Client: The target is a DUF3263 domain-containing protein from Rhodococcus.

Target sequence: MLTATPMEMIAFERRWYRLGGGPADAIRTEFGLPPAIFFRRLEDFLETDRPDTITPSEASEMLRVCRRRLWLDK

Starting nanobody, numbered sequentially along the chain: EVQLVESGGGLVQPGGSLTLSCAASGSTISSYALAWYRQAPGKKRELVAGIRSERRLYYMDSVKGRFTISRDNAKNSVYLQMNSLRAEDTAVYYCAAYEPGGIQPSYWGQGTLVTVSS

Structure prediction before any mutation:
Amino acid sequence: MLTATPMEMIAFERRWYRLGGGPADAIRTEFGLPPAIFFRRLEDFLETDRPDTITPSEASEMLRVCRRRLWLDK
Amino acid sequence: EVQLVESGGGLVQPGGSLTLSCAASGSTISSYALAWYRQAPGKKRELVAGIRSERRLYYMDSVKGRFTISRDNAKNSVYLQMNSLRAEDTAVYYCAAYEPGGIQPSYWGQGTLVTVSS
């Protein structure tokens, strides 16, 4: 397991957010995190420290997915 | 198998209120995440509100503060209270259920039409 940086989490989710967010098994395998923790950290980063390399439109869609997954995941 | 049946749709003026109901049969829904989706003509179906428990709720931004989702496990039902309705809320509203662990609904109702018009 790697200690994930916010940019690594964004890079992963960039591949997945249009599909409803990263699969729970992939998140556990690649980050060693429960999906709820992953999406909570990603949401917080996107809300407070969004890097300029992410457009407002992409950030909005990623946030929408984070919020939905936080409602669905345990 | 879970069957979902919506009711409560109709014609309402802007600023009005409407309560949608969704009755489930076939299985108890207490362990399911329940949701209301809507689809306006020419647009993609969108998630409006979701409920997993009284503390695990979701609302899309445009309905937050105006819509309230609730469930009654004893009646095996989920509800959507819609207040301060606007023309853009006009759509067919669908009840949906997620199986535990699912990220997409497994069961859908037939839909109920809500029209908000002067």

Consultant: Every structure and every shift in binding here comes from prediction, not measurement.

Client: The first round changes the binder's glycine 50 to valine and arginine 52 to phenylalanine, both in CDR2. What happens?

Consultant: Gly50 grazes the target's Trp71, while Arg52 hydrogen-bonds to the target's Leu72 backbone and rests against its like-charged Lys74. The variant ranks lower, so the start remains the incumbent. No reliable binding arrangement emerges, but valine may crowd Trp71, and phenylalanine's side chain cannot make that hydrogen bond.

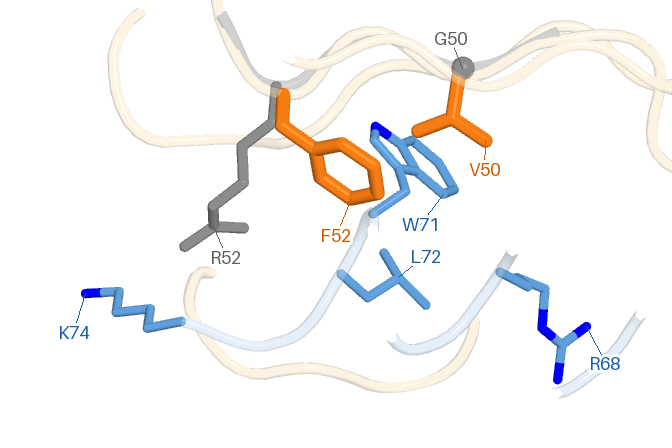
Replacements Val50 and Phe52 are overlaid on the earlier pose, with old side chains gray, new ones orange, and target Trp71, Leu72 and Lys74 blue. Dashes in these pictures mark polar contacts in a single prediction; only those that persist from model to model count as bonds in the text.

Client: What about arginine 52 to asparagine with glutamate 54 to arginine?

Consultant: Arg52 has those same contacts, and Glu54, also in CDR2, has no lasting partner. Predicted affinity rises, making this the incumbent. Asn52 lies against target Trp71 and hydrogen-bonds to its backbone, while Arg54 forms a salt bridge with target Asp73. Binder Arg56 loses its bonds to the target backbone at Leu70, Trp71 and Asp73. Moving positive charge from beside a lysine to beside an aspartate probably helps, though neither replacement can be credited alone.

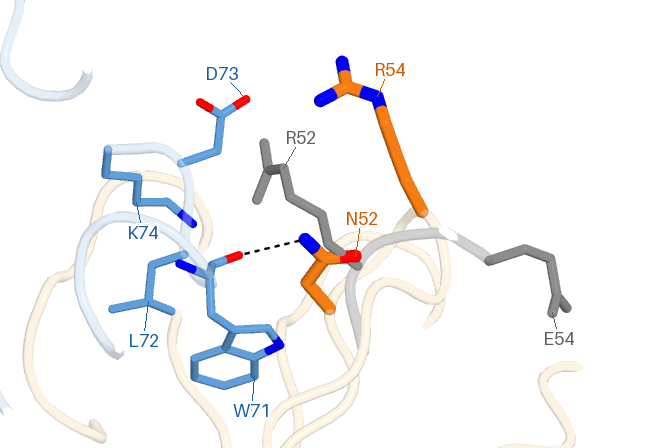
Replacements Asn52 and Arg54 appear with target Trp71, Asp73 and Lys74.

Client: And leucine 34 to glycine, in CDR1, with asparagine 52 to valine?

Consultant: Leu34 only brushes target Trp71, whereas Asn52 both packs and bonds there. This is a far poorer predicted binder than the incumbent, with no dependable pose. Valine lacks asparagine's hydrogen-bonding amide, and glycine may loosen the nanobody's fold.

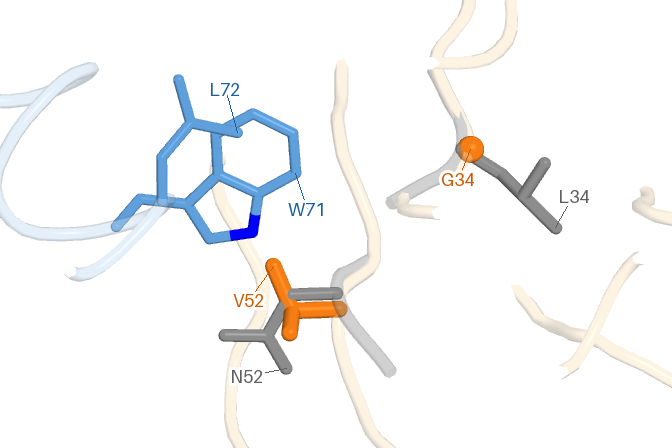
Replacements Gly34 and Val52 are laid onto the earlier pose by target Trp71 and Leu72.

Client: How does glycine 50 to tryptophan fare with leucine 57 to tyrosine?

Consultant: Both CDR2 residues make only slight contact with target Trp71. Predicted affinity falls sharply. The new contacts are uncertain, but a bulky indole ring may not fit where glycine has no side chain at all.

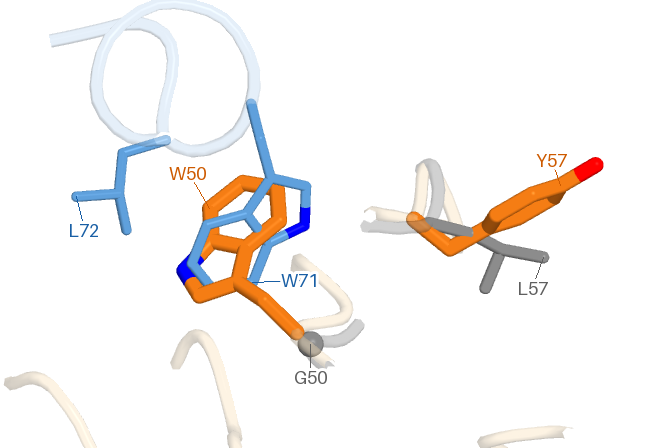
Replacements Trp50 and Tyr57 are superimposed on the earlier pose near target Trp71 and Leu72.

Client: Suppose glycine 50 to tryptophan comes with arginine 56 to methionine instead?

Consultant: Gly50 skims target Trp71, and Arg56, in CDR2, hydrogen-bonds to that residue through its own backbone. The pair ranks far worse and cannot be placed with confidence. Methionine keeps the backbone needed for that bond, so suspicion leans toward bulk at position 50.

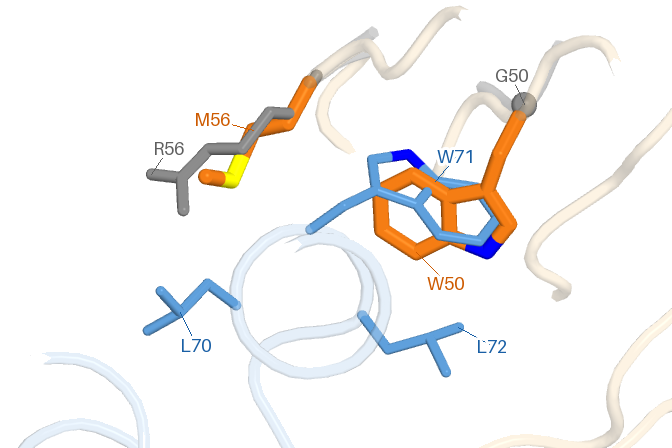
Replacements Trp50 and Met56 are mapped onto the earlier pose beside target Leu70, Trp71 and Leu72.

Client: Then glycine 50 to glutamine with arginine 56 to isoleucine?

Consultant: The same light touch and backbone bond to target Trp71 are involved. This variant ranks much lower than the incumbent, its pose unresolved. Glutamine is polar and more flexible than tryptophan, which suggests that position 50 is short of room whatever the chemistry, although branched isoleucine could also strain the loop.

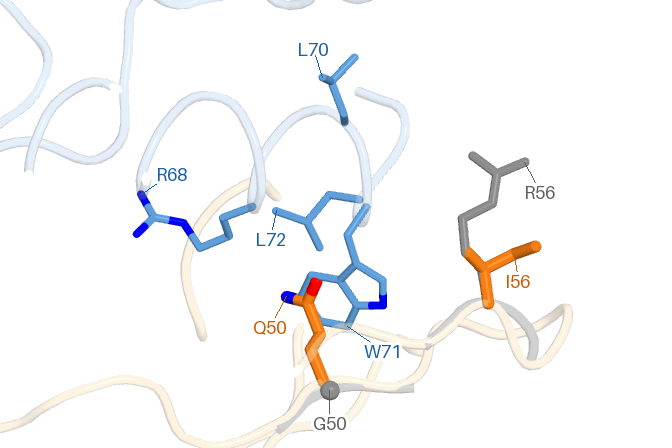
Replacements Gln50 and Ile56 are overlaid on the earlier pose with target Leu70, Trp71 and Leu72.

Client: What comes of leucine 34 to glycine with tyrosine 98 to phenylalanine?

Consultant: Leu34 is marginal to target Trp71, while Tyr98, in CDR3, presses against both Trp71 and Leu72. The result is a poorer predicted binder, without a trustworthy pose. Phenylalanine preserves the ring, so the cost may lie in the missing hydroxyl, a cavity at position 34, or both.

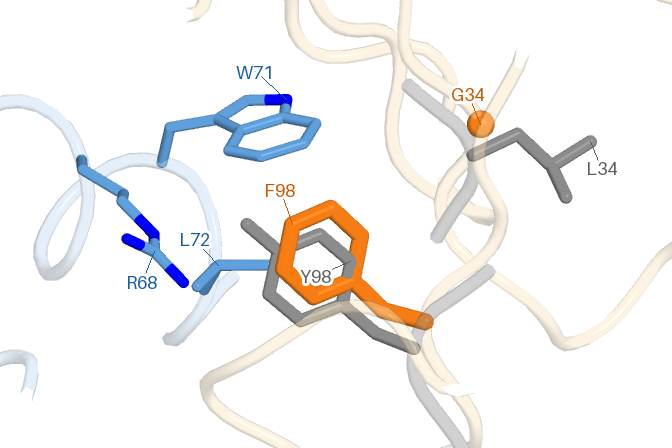
Replacements Gly34 and Phe98 are shown with target Arg68, Trp71 and Leu72.

Client: In CDR2, what about isoleucine 51 to tryptophan and tyrosine 58 to aspartate?

Consultant: Ile51 scarcely meets target Trp71, but Tyr58 leans on it. Predicted affinity falls steeply, and no clear arrangement emerges. A short, charged aspartate is probably a poor substitute for a ring beside tryptophan, and the larger residue at 51 may distort the loop's base.

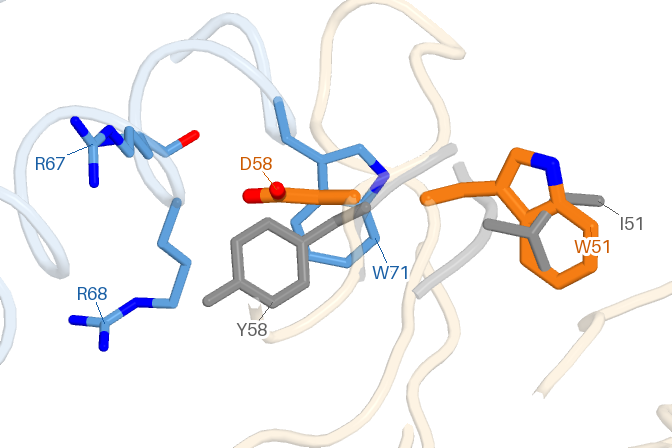
Replacements Trp51 and Asp58 are set onto the earlier pose near target Arg67, Arg68 and Trp71.

Client: How about isoleucine 51 to valine with asparagine 52 to arginine?

Consultant: Ile51 grazes target Trp71, and Asn52 nestles against it, bonding to its backbone. The design ranks worse, with uncertain contacts. Restoring arginine may bring back repulsion from target Lys74, though the smaller valine could contribute too.

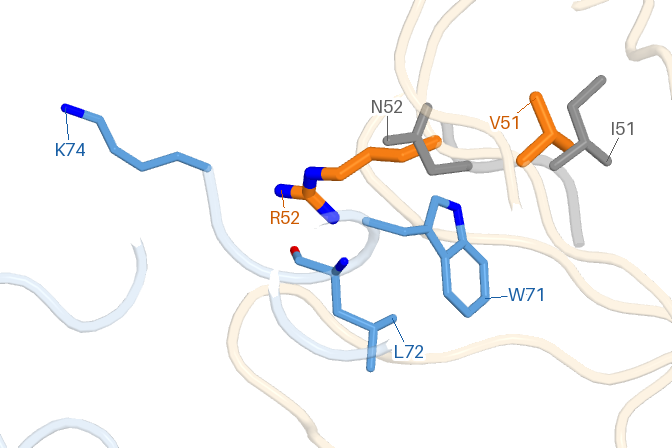
Replacements Val51 and Arg52 appear alongside target Trp71, Leu72 and Lys74.

Client: In CDR3, what do tyrosine 98 to glycine and glycine 102 to arginine do?

Consultant: Tyr98 covers target Trp71 and Leu72, and Gly102 lightly touches target Leu72 and Lys74. This ranks far lower and has no convincing pose. Deleting the ring likely removes hydrophobic packing, while arginine may bring unwelcome positive charge near Lys74.

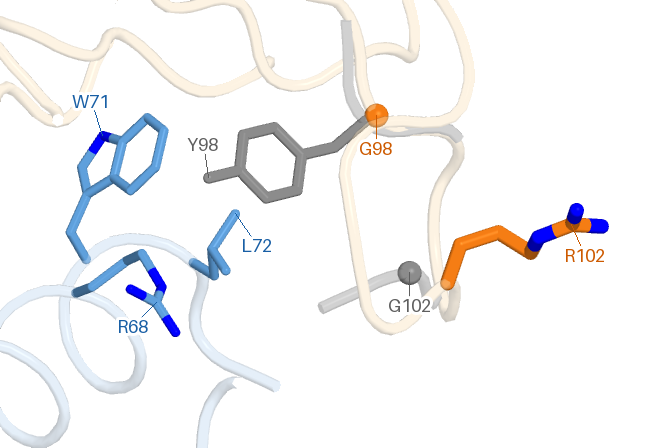
Replacements Gly98 and Arg102 are laid onto the earlier pose by target Arg68, Trp71 and Leu72.

Client: And alanine 35 to tyrosine with asparagine 52 to valine?

Consultant: Ala35, in CDR1, just reaches target Trp71, whose backbone Asn52 holds. A much poorer predicted binder results. With no reliable pose, the explanation is tentative: tyrosine may overfill the space beside Trp71, while valine gives up the hydrogen bond.

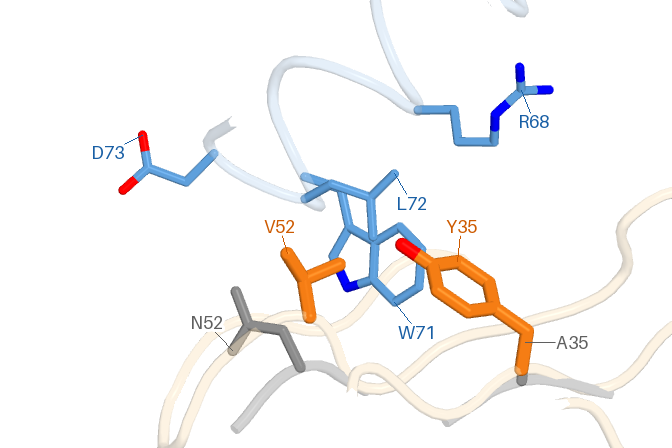
Replacements Tyr35 and Val52 are superimposed on the earlier pose near target Trp71, Leu72 and Asp73.

Client: What if the round pairs leucine 34 to isoleucine with asparagine 52 to tyrosine?

Consultant: Leu34 brushes target Trp71, and Asn52 supplies packing and a hydrogen bond there. Predicted affinity falls a long way, leaving the pose in doubt. Isoleucine is a conservative replacement, so the likelier cause is that tyrosine cannot reproduce the close fit of a short amide.

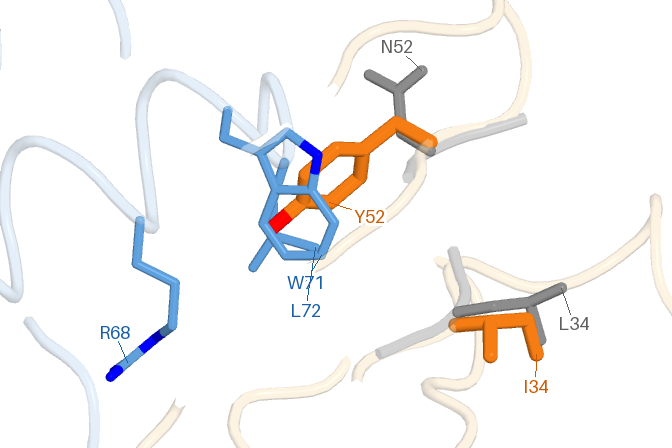
Replacements Ile34 and Tyr52 are mapped onto the earlier pose beside target Trp71 and Leu72.

Client: How do arginine 56 to lysine and tyrosine 58 to leucine fare?

Consultant: Arg56 bonds through its backbone to target Trp71, and Tyr58 rests against the same residue. This pair ranks higher and becomes the incumbent. Lys56 keeps the bond and adds packing on Trp71, while Leu58 contacts the target's Arg67, Arg68 and Trp71. Leucine may fit this helix surface more snugly, since arginines offer nonpolar stems as well as charged tips, but the two effects are not separated.

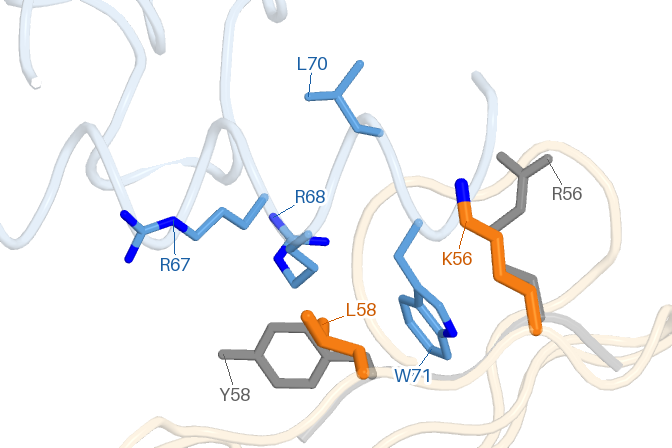
Replacements Lys56 and Leu58 are shown with target Arg67, Arg68 and Trp71.

Client: What follows from lysine 56 to arginine with glutamine 104 to methionine?

Consultant: Lys56 packs and bonds at target Trp71, and Gln104, in CDR3, hydrogen-bonds to the backbone of target Leu19. The variant is a better predicted binder and takes over as the incumbent. Met104 lies against target Gly20, while Arg56 retains the backbone bond and rests on target Lys74. Binder Asn52 gains a bond to the Lys74 backbone, although binder Arg54 loses its salt bridge with target Asp73. Flexible, nonpolar methionine may suit the surface that glycine leaves exposed, but the CDR2 adjustments could matter just as much.

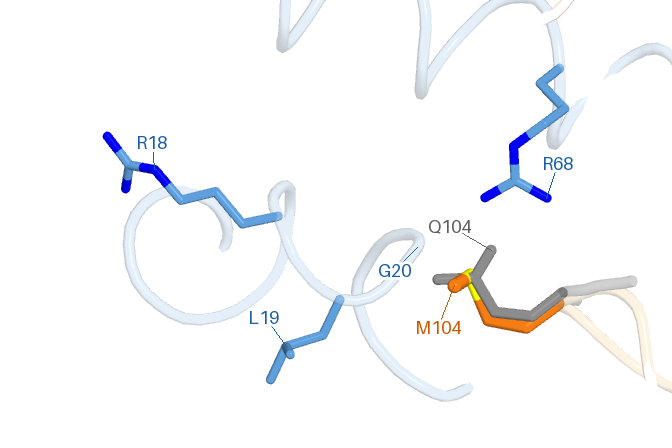
Replacement Met104 appears with target Arg18, Leu19 and Gly20.

Client: And glycine 50 to tryptophan with arginine 54 to aspartate?

Consultant: Gly50 skims target Trp71, while Arg54 now hydrogen-bonds to the target backbone at Asp73 and Lys74. The design ranks far worse, with no credible pose. Crowding at position 50 is again plausible, and aspartate may both forfeit those bonds and repel Asp73.

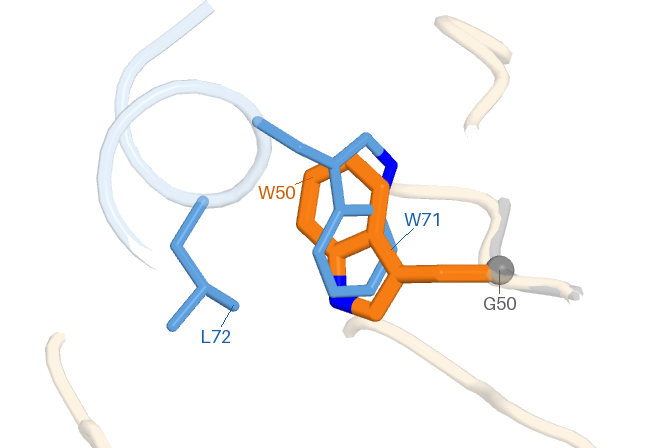
Replacement Trp50 is overlaid on the earlier pose near target Trp71 and Leu72.

Client: What about asparagine 52 to tryptophan with arginine 54 to tyrosine?

Consultant: Asn52 bonds to the target backbone at Trp71 and Lys74, and Arg54 does so at Asp73 and Lys74. Predicted affinity falls heavily. The new contacts cannot be trusted, but two large aromatics probably disrupt this compact hydrogen-bond network.

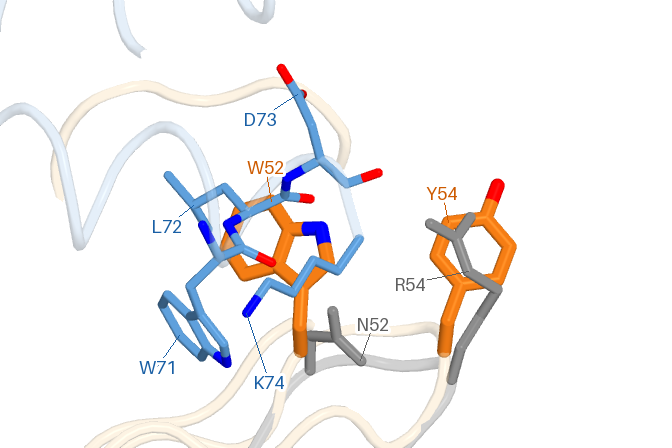
Replacements Trp52 and Tyr54 are laid onto the earlier pose by target Trp71, Asp73 and Lys74.

Client: Which design ranks best overall?

Consultant: The incumbent carrying Asn52, Arg54, Leu58 and Met104, with position 56 back at arginine. It ranks far better than the start, and its interface is predicted with confidence.

Its sequence is: EVQLVESGGGLVQPGGSLTLSCAASGSTISSYALAWYRQAPGKKRELVAGINSRRRLLYMDSVKGRFTISRDNAKNSVYLQMNSLRAEDTAVYYCAAYEPGGIMPSYWGQGTLVTVSS

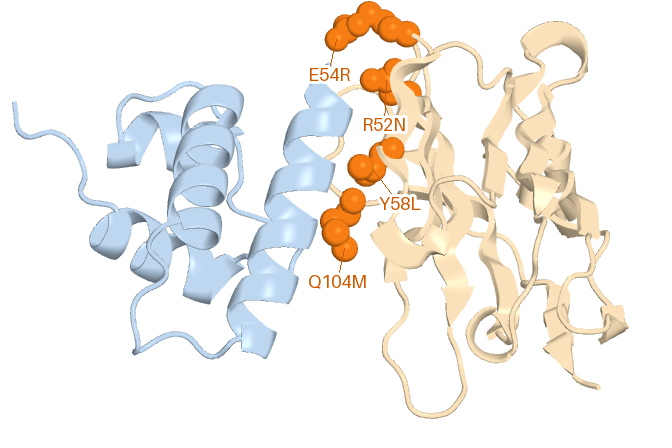
The whole final complex shows the target in pale blue, the binder in pale orange, and side chains that differ from the start as orange spheres.

Client: So what does this target want from a binder?

Consultant: The predictions favor a close fit around the target's Trp71, supplied by the binder's small Ala33, compact Asn52, nonpolar Leu58 and aromatic Tyr98, with a backbone hydrogen bond from position 56, where arginine and lysine both serve. They also favor hydrogen-bond donors facing the backbone at the end of the target's helix: a short amide at binder position 52 and a long, positive arginine at 54.

Around that center, target Arg68 receives packing from binder Leu47 and Leu58 and hydrogen bonds from Tyr98 and the Ile103 backbone. Binder Ile103 also lies against target Arg69, Met104 covers target Gly20, and framework Lys44 forms a salt bridge with target Glu61.

Because replacements come in pairs, the cautions about individual binder positions are inferences. The predictions favor keeping glycine at 50 and avoiding valine, arginine or aromatics at 52, aspartate at 54 or 58, large rings at 35 or 51, and glycine at 34 or 98. A residue that hardly touches the target's Trp71 may be leaving it just the room it needs.